A minibinder for the DUF2489 domain-containing protein of Methylovulum psychrotolerans

The site on this target, a DUF2489 domain-containing protein, posed a problem of mixed chemistry. Its helices carry glutamates and an aspartate, which are costly to bury without polar partners, while the neighbouring surface offers proline, alanine and aromatic rings. A 90-residue minibinder had to accommodate both.

Target sequence: MANEQEMSATRQRVASVAQAMLSGELAFLEGVFELAELSHDPALARHDAGLRLFVVMASELDGLPIGPARQYWSKAALLRHQPSIEAATVWARGLSAEALRNLVARFGGNGVCGLDDG

Starting binder sequence: MRFLTREEAFEVARQAYDQLSDEELERIAASPPGEERVLVKARYPGTDEPANVEVPLKVSRFDGEGSIRVILTNKRTGQRFRFAMPVTRN

Predicted structure:
């Protein structure tokens, strides 16, 4: 079970990854895998719809040379896969941009939609 | 086993993949579609002993290049890590 410090760190990590995907600081598809992997952290609500999207997306993308596995692929092979990676990136951005903004708002310290400021 | 970072999980996946011979990779790549598993030994972070790692047999082809999915599941946390490794090594 995560303590308060671990819960805060995990939430900040989710927001950081989501923001980096939106800004372009993190390769978009690598961010998809990272958010999917973070979704299993016990500091987060189970079955969170925004994070579940990334789990589904990661399963669609797991045949592509993304992230640290790229170092095992020849430069020629990576070039041959580049059109598929670019198409997947366009697809993933279109599917998840709103979810990413919501994650930043929810985990970056912004209020939850529907809460009154007392 | 504790919650892993993606980098830590890749180190396990790398160890598993590195134990597959070129002949084994060719056999896996020639297998019919479907899920089949290969057990290899890999050392997880913070342990002294290797653990068995299952390597699912699923081949993807992109412009003549095959890939093998290495899927690691952290049974304690439920984390799943997915890495696409090449069938043909350089």
């Amino acid at each position: 079970m995560a303590n308060e410090q671990e819960m805060s760190a995990t939430r900040q990590r989710v927001a950081s990854v989501a923001q980096a995907m939106l800004s372009g600081e993190l390769a978009f598809l690598e961010g998809v895998f990272e958010l999917a992997e973070l979704s299993h952290d016990p500091a987060l609500a189970r079955h969170d719809a925004g994070l579940r999207l990334f789990v589904v997306m990661a399963s669609e993308l797991d045949g592509l040379p993304i992230g640290p596995a790229r170092q095992y692929w020849s430069k020629a092979a990576l070039l041959r896969h580049q059109p598929s990676i670019e198409a997947a990136t366009v697809w993933a951005r279109g599917l998840s941009a709103e979810a990413l903004r919501n994650l930043v708002a929810r985990f970056g310290g912004n209020g939850v939609c529907g809460l009154d400021d007392g | 086993m504790r919650f892993l970072t993606r980098e830590e999980a890749f180190e396990v996946a790398r160890q598993a993949y590195d134990q597959l011979s070129d002949e084994e990779l060719e056999r896996i790549a020639a297998s019919p579609p479907g899920e089949e598993r290969v057990l290899v030994k890999a050392r997880y972070p913070g342990t002294d002993e290797p653990a068995n790692v299952e390597v699912p047999l699923k081949v993807s082809r992109f412009d003549g290049e095959g890939s093998i999915r290495v899927i690691l599941t952290n049974k304690r946390t439920g984390q799943r890590f997915r890495f696409a490794m090449p069938v043909t090594r350089n």

All structures and binding changes described here were computed from modelled interfaces, and none was measured. Each design was made by substituting binder residues in the reference, meaning the best design up to that point, which was initially the starting sequence.

Design 1 changed phenylalanine 3 to leucine, lysine 58 to arginine and arginine 80 to isoleucine. Predicted binding stayed about level, so the reference was kept. Binder position 3, in a loop, traded the target's Leu38 and Asp41 for its Pro42. On strand 4, Ile80 rested against target His40, which the arginine had only grazed, while loop position 58 had no steady contact in either form.

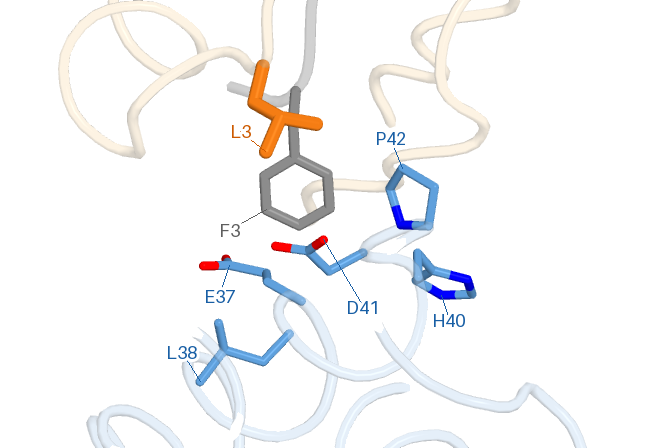
Phenylalanine 3 to leucine near target Leu38, Asp41 and Pro42, with the old side chain gray, the new one orange and target residues blue. These views use one predicted model apiece and draw its polar contacts as dashes; a bond that most other predictions lack is treated as absent in the text.

In design 2, changing arginine 6 to leucine, phenylalanine 62 to glutamate and proline 86 to arginine was predicted to be highly detrimental to binding. No reliable pose emerged. In the reference, Arg6 on helix 1 formed salt bridges with target Glu30 and Glu37, loop residue Phe62 lay against target Leu64, His81 and Ser84, and Pro86 met target Tyr72 and Trp73. Removing a paired charge while charging two nonpolar contacts probably mismatched both kinds of surface.

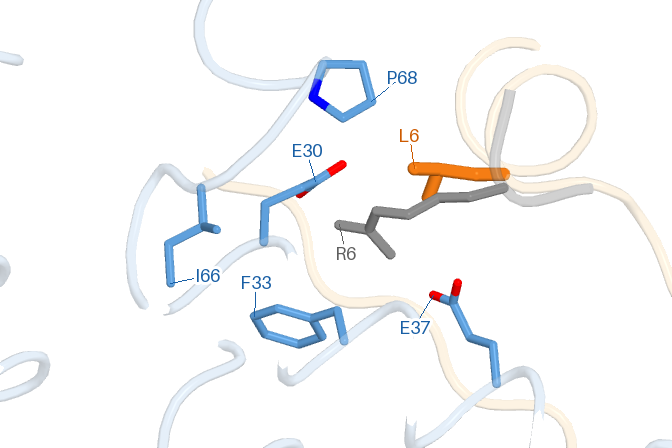
Arginine 6 to leucine, overlaid on the reference pose, near target Glu30, Phe33 and Glu37.

Design 3 grafted phenylalanine 81 to arginine, phenylalanine 83 to isoleucine and alanine 84 to methionine onto strand 4, greatly loosening the modelled grip. Arg81 formed a salt bridge with target Glu37, but binder Arg6 lost its own. Ile83 withdrew from target Pro68, and Met84 exchanged target Leu64 for Asp62. The new ion pair thus appeared merely to replace an old one while the packing suffered.

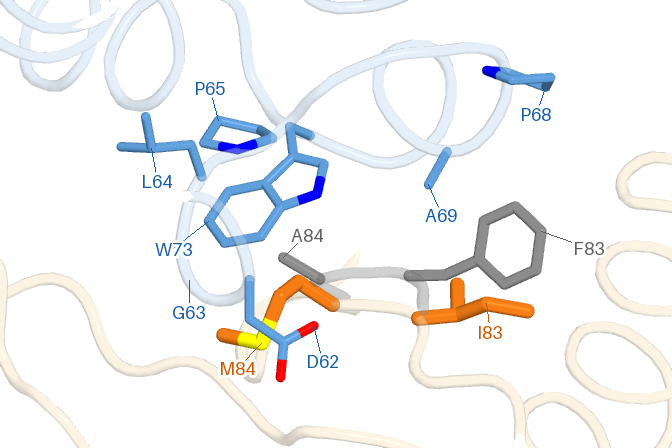
Alanine 84 to methionine and phenylalanine 83 to isoleucine, with target Asp62, Gly63, Pro68, Ala69 and Trp73.

Design 4, with phenylalanine 83 to aspartate and alanine 84 to glycine, was expected to bind far less tightly than the reference. Asp83 hydrogen-bonded to the backbone of target Ala69 but left Pro68. Gly84 kept the backbone hydrogen bond to target Trp73 while losing the packing against Gly63 and Leu64. The added polar bond presumably could not repay the lost nonpolar contact.

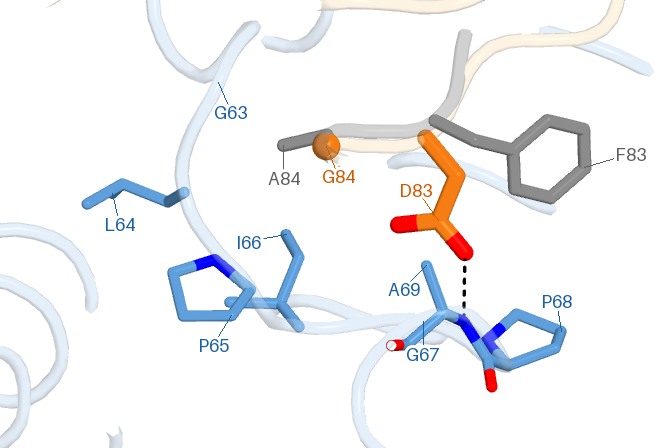
Alanine 84 to glycine and phenylalanine 83 to aspartate, with target Gly63, Leu64, Pro68 and Ala69.

Introducing arginine 69 to histidine and proline 86 to methionine in design 5 sharply lowered predicted affinity. On strand 3, the shorter, mostly neutral histidine still touched target Asp62 but made no salt bridge. Met86, on strand 4, reached target Ser74 and Ala77 and replaced packing against Tyr72 with a backbone hydrogen bond. The lost charge pair or the loss of proline's rigidity could have been responsible.

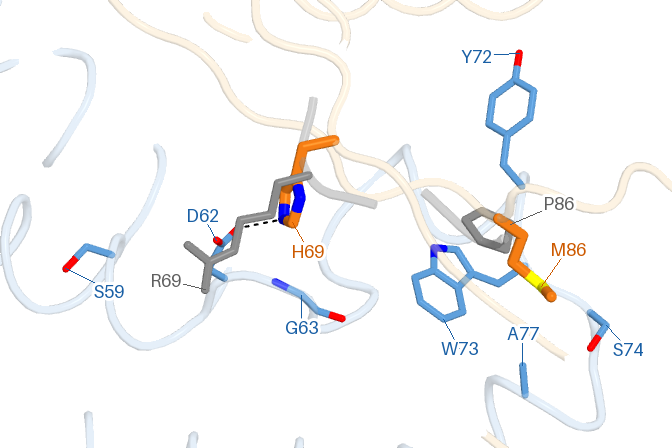
Proline 86 to methionine and arginine 69 to histidine, with target Asp62, Tyr72, Trp73 and Ser74.

Design 6 combined leucine 20 to valine, phenylalanine 81 to valine and methionine 85 to proline. Predicted binding went down. Loop position 20 had no steady target contact, Val81 still met target Glu37, and Pro85 still met target Ala69 and Tyr72. These contacts explained little, although proline lacks a backbone NH and may have strained strand 4.

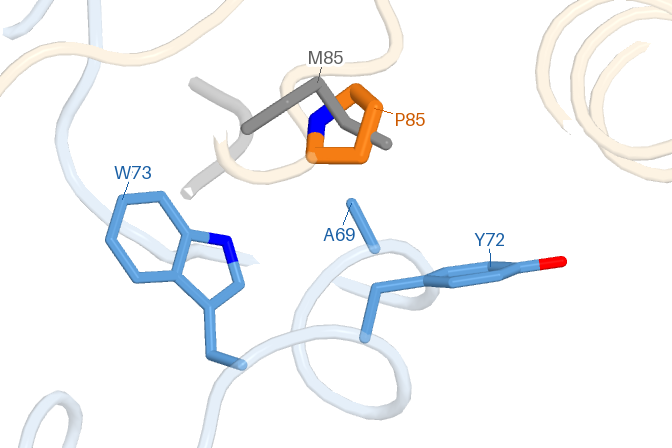
Methionine 85 to proline, with target Ala69, Tyr72 and Trp73.

In design 7, phenylalanine 10 to lysine with serine 67 to leucine was computed to be very harmful to binding, and the complex could not be placed with confidence. Phe10 on helix 1 had covered target Pro68, Ala69 and Tyr72, a surface offering lysine no countercharge. Ser67 on strand 3 had hydrogen-bonded to the backbone of target Gly63, where leucine may have been too bulky.

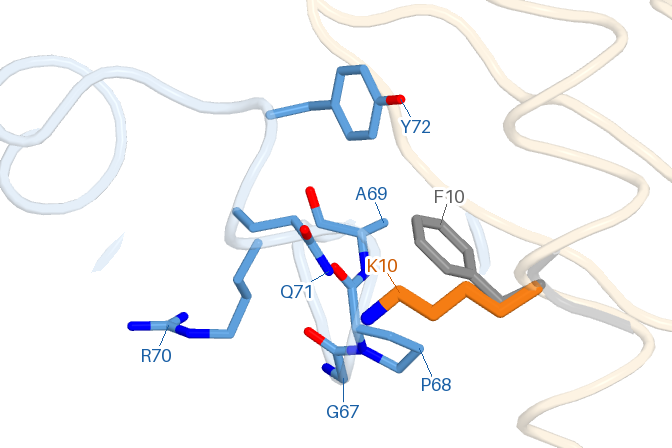
Phenylalanine 10 to lysine, overlaid on the reference pose, near target Pro68, Ala69 and Tyr72.

Design 8 applied glutamate 65 to glutamine and arginine 82 to isoleucine, leaving the modelled grip about unchanged and the reference in place. Loop residue Gln65 lost the salt bridge to target Arg80, and Ile82 on strand 4 touched target Asp62 without pairing with its charge. Those bridges may have been worth little, or new contacts from binder Phe62 to target Leu61 and Ala88 may have compensated.

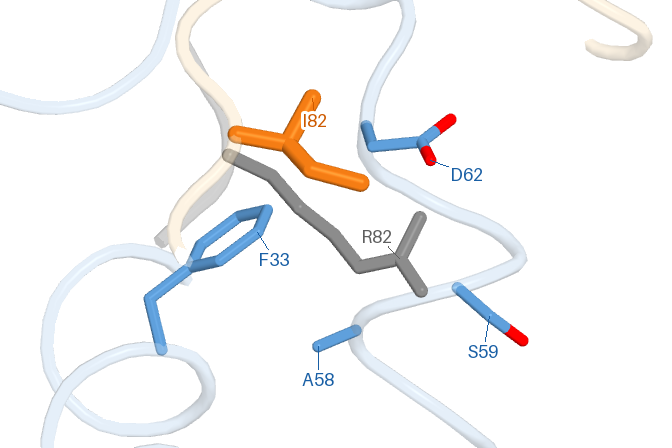
Arginine 82 to isoleucine, with target Phe33, Ala58, Ser59 and Asp62.

Design 9, carrying glutamine 79 to leucine and methionine 85 to alanine, was expected to bind less tightly than the reference. Gln79 on strand 4 had only brushed target Glu37 and His40, and leucine made no lasting contact. Ala85 fell short of target Ala69 and Tyr72, both reached by methionine, which seemed the likelier cost.

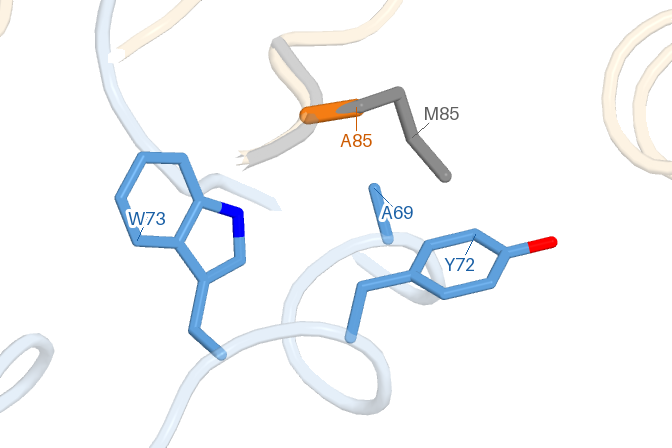
Methionine 85 to alanine, with target Ala69, Tyr72 and Trp73.

Introducing aspartate 18 to glutamate, arginine 80 to isoleucine and methionine 85 to phenylalanine in design 10 raised predicted affinity, and this became the reference. Glu18 on helix 1 kept the hydrogen bond to target Tyr72, and Ile80 settled against target His40. Phe85 met target Ala69 and Tyr72 as methionine had, perhaps more favorably because its ring is broad and rigid. No substitution was isolated, and all three were carried forward.

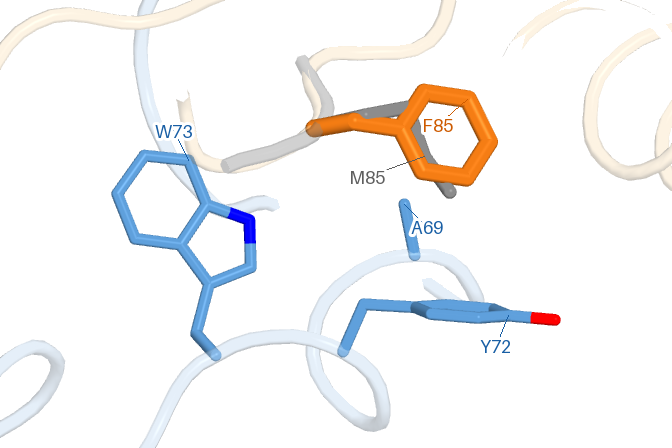
Methionine 85 to phenylalanine, with target Ala69, Tyr72 and Trp73.

Design 11 changed glutamate 18 to aspartate, phenylalanine 81 to alanine and phenylalanine 85 to proline. Predicted binding fell steeply. Asp18 made no hydrogen bond to target Tyr72, Ala81 scarcely reached target Glu37, and Pro85 lost target Ala69. Since aspartate had made that bond in the starting design, the strand 4 substitutions were the stronger suspects.

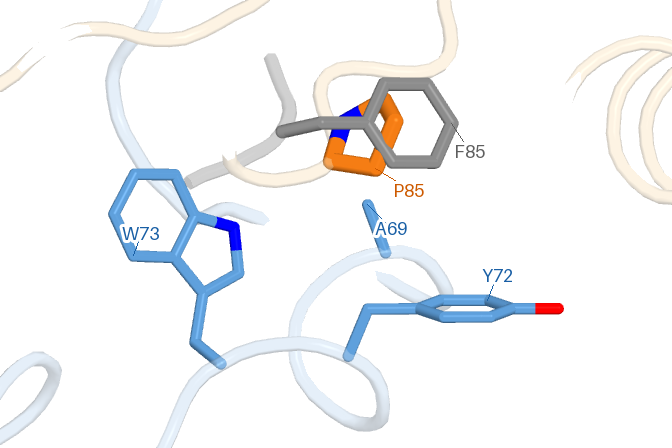
Phenylalanine 85 to proline, with target Ala69, Tyr72 and Trp73.

In design 12, serine 60 to arginine with alanine 84 to valine was predicted to be detrimental. Loop residue Arg60 only skimmed target Asp62. Val84 added contact with target Leu64, but binder Ser67 and Arg69 lost their hydrogen bond and packing, respectively, with target Gly63. The branched side chain may have wedged its neighbours away.

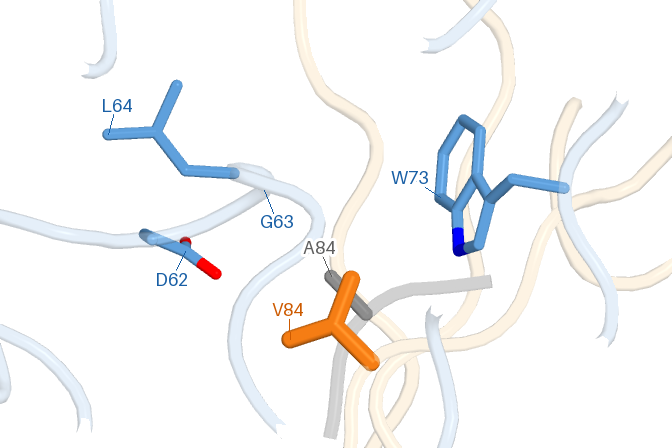
Alanine 84 to valine, with target Asp62, Gly63, Leu64 and Trp73.

Design 13 grafted arginine 6 to glutamine, phenylalanine 62 to tryptophan and isoleucine 80 to leucine onto the reference and loosened its modelled grip. Trp62 fitted against target Leu64, Ala87, Ala88 and Trp91 and hydrogen-bonded to the backbone of target Glu60. However, Gln6 gave up the salt bridge to target Glu37 and Leu80 left target His40, losses that may have outweighed anything the larger ring offered.

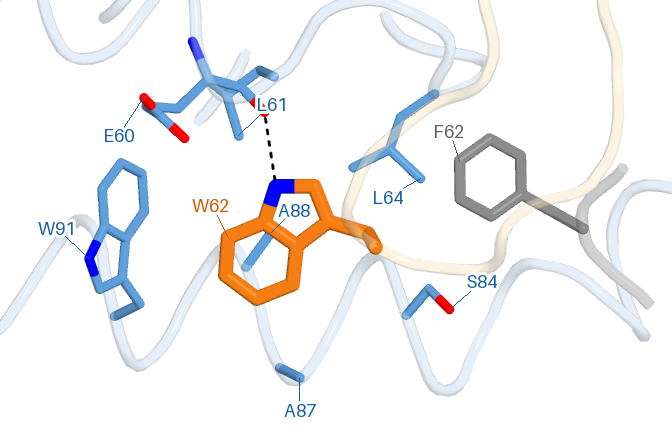
Phenylalanine 62 to tryptophan, with the reference binder overlaid on the new pose, near target Glu60, Leu64, Ala88 and Trp91.

Design 14, with valine 55 to isoleucine, glycine 66 to threonine and phenylalanine 85 to proline, was expected to bind much more weakly and gave no trustworthy pose. Val55 on strand 2 had made no steady target contact, and loop residue Gly66 had only grazed target Trp73. Losing the Phe85 ring from target Ala69 and Tyr72 was a plausible cause, as were new constraints on the binder's backbone.

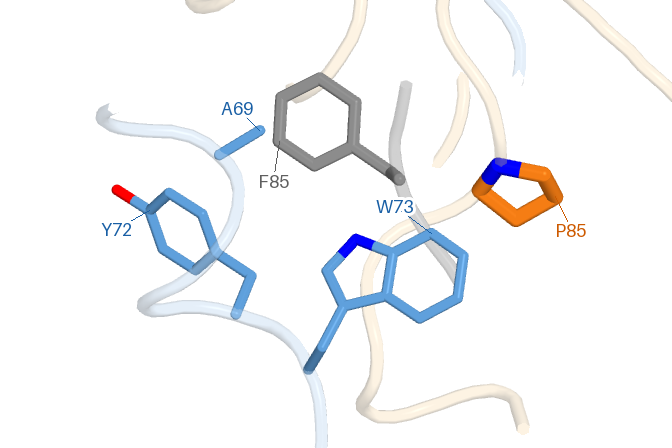
Phenylalanine 85 to proline, shown beside target Ala69, Tyr72 and Trp73.

Introducing isoleucine 80 to asparagine, phenylalanine 81 to leucine and phenylalanine 85 to glutamine in design 15 greatly lowered predicted affinity. Leu81 stayed against target Glu37, but Asn80 lost target His40, and Gln85 kept target Tyr72 without Ala69. Strand 4 had probably become too polar for the surface it covered.

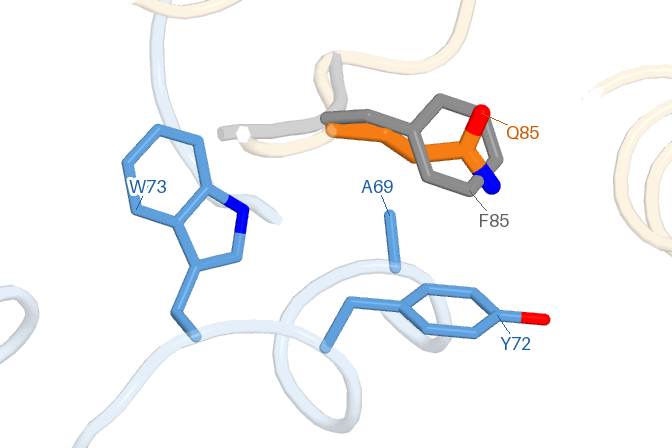
Phenylalanine 85 to glutamine, with target Ala69, Tyr72 and Trp73.

Design 16 paired lysine 58 to arginine with serine 67 to alanine. Predicted binding went up, and both were carried into the new reference. Ala67 replaced the hydrogen bond to target Gly63 with simple packing and stayed against Trp73, while binder Arg61 gained target Trp91. A methyl group may be cheaper to bury here than a hydroxyl. Arg58 had no steady contact, though an indirect contribution could not be excluded.

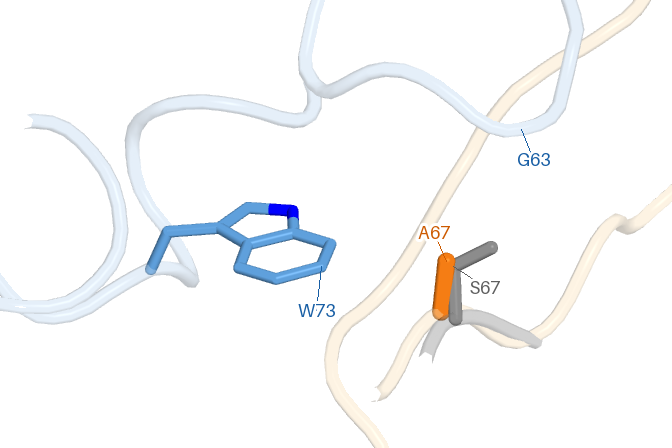
Serine 67 to alanine, with target Gly63 and Trp73.

In design 17, changing arginine 61 to leucine, isoleucine 80 to leucine and phenylalanine 83 to isoleucine was computed to harm binding. Loop residue Arg61 had shared a backbone hydrogen bond with target Glu60 and leaned on Trp91. Leucine kept neither, and binder Phe62 lost target Leu61 and Ala88. Leu80 met target His40 and Ile83 met target Pro68 and Ala69, so the clearest damage lay in the loop.

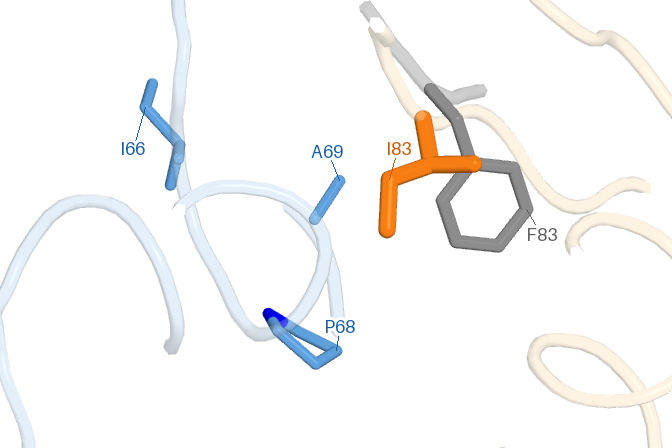
Phenylalanine 83 to isoleucine, with target Ile66, Pro68 and Ala69.

Design 18, with phenylalanine 3 to leucine and glycine 66 to threonine, was expected to bind less tightly than the reference. Leu3 kept target Pro42 and added Asp41, and Thr66 remained at the fringe of target Trp73, so the local contacts did not explain the decline. Elsewhere, binder Phe10 lost target Tyr72 and binder Arg61 lost packing against target Glu60 and Trp91, suggesting a shifted pose.

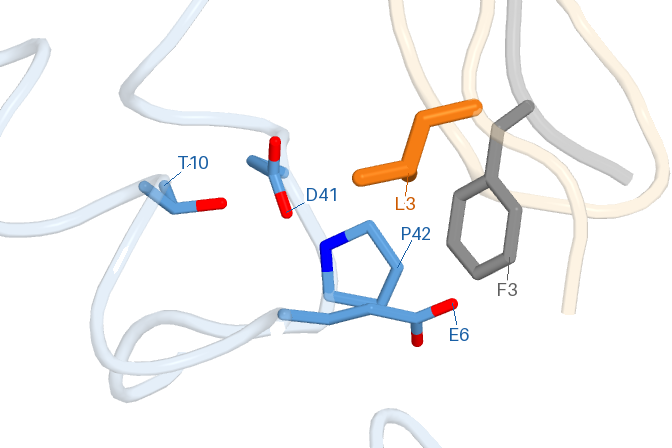
Phenylalanine 3 to leucine, with target Asp41 and Pro42.

The best design overall was design 16, predicted to bind far better than the start and modelled with a confident interface. It carried aspartate 18 to glutamate, lysine 58 to arginine, serine 67 to alanine, arginine 80 to isoleucine and methionine 85 to phenylalanine.

Final binder sequence: MRFLTREEAFEVARQAYEQLSDEELERIAASPPGEERVLVKARYPGTDEPANVEVPLRVSRFDGEGAIRVILTNKRTGQIFRFAFPVTRN

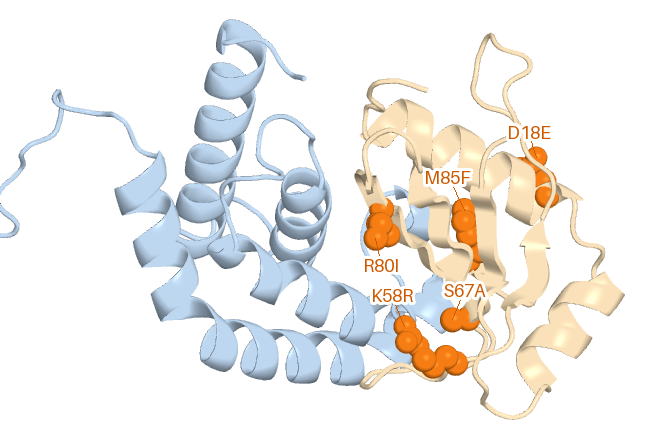
The final complex, with the target pale blue, the binder pale orange and side chains that differ from the start as orange spheres.

Because substitutions always came in groups, the preferences of single positions remained inferences. The predictions favored a nonpolar centre in which binder Phe10, Phe83, Phe85 and Pro86 covered target Pro68, Ala69, Tyr72 and Trp73. Beside target Gly63 they favored alanine at binder positions 67 and 84, with the backbone of Ala84 hydrogen-bonded to target Trp73. Around this centre, they favored binder Arg6 and Arg69 paired with target Glu37 and Asp62, binder Phe81 against target Glu37, and the binder loop bearing Arg61 and Phe62 seated against target Glu60 and Trp91. The charges at binder positions 65 and 82 appeared more dispensable.

The predictions disfavored designs that put charge at binder positions 10 or 83, proline, alanine or glutamine at 85, threonine at 66, or extra bulk at 67 or 84, as well as those that removed Arg6 or Arg69. A new hydrogen bond or salt bridge was no assurance of better predicted binding when existing packing or charge pairs were lost along the way.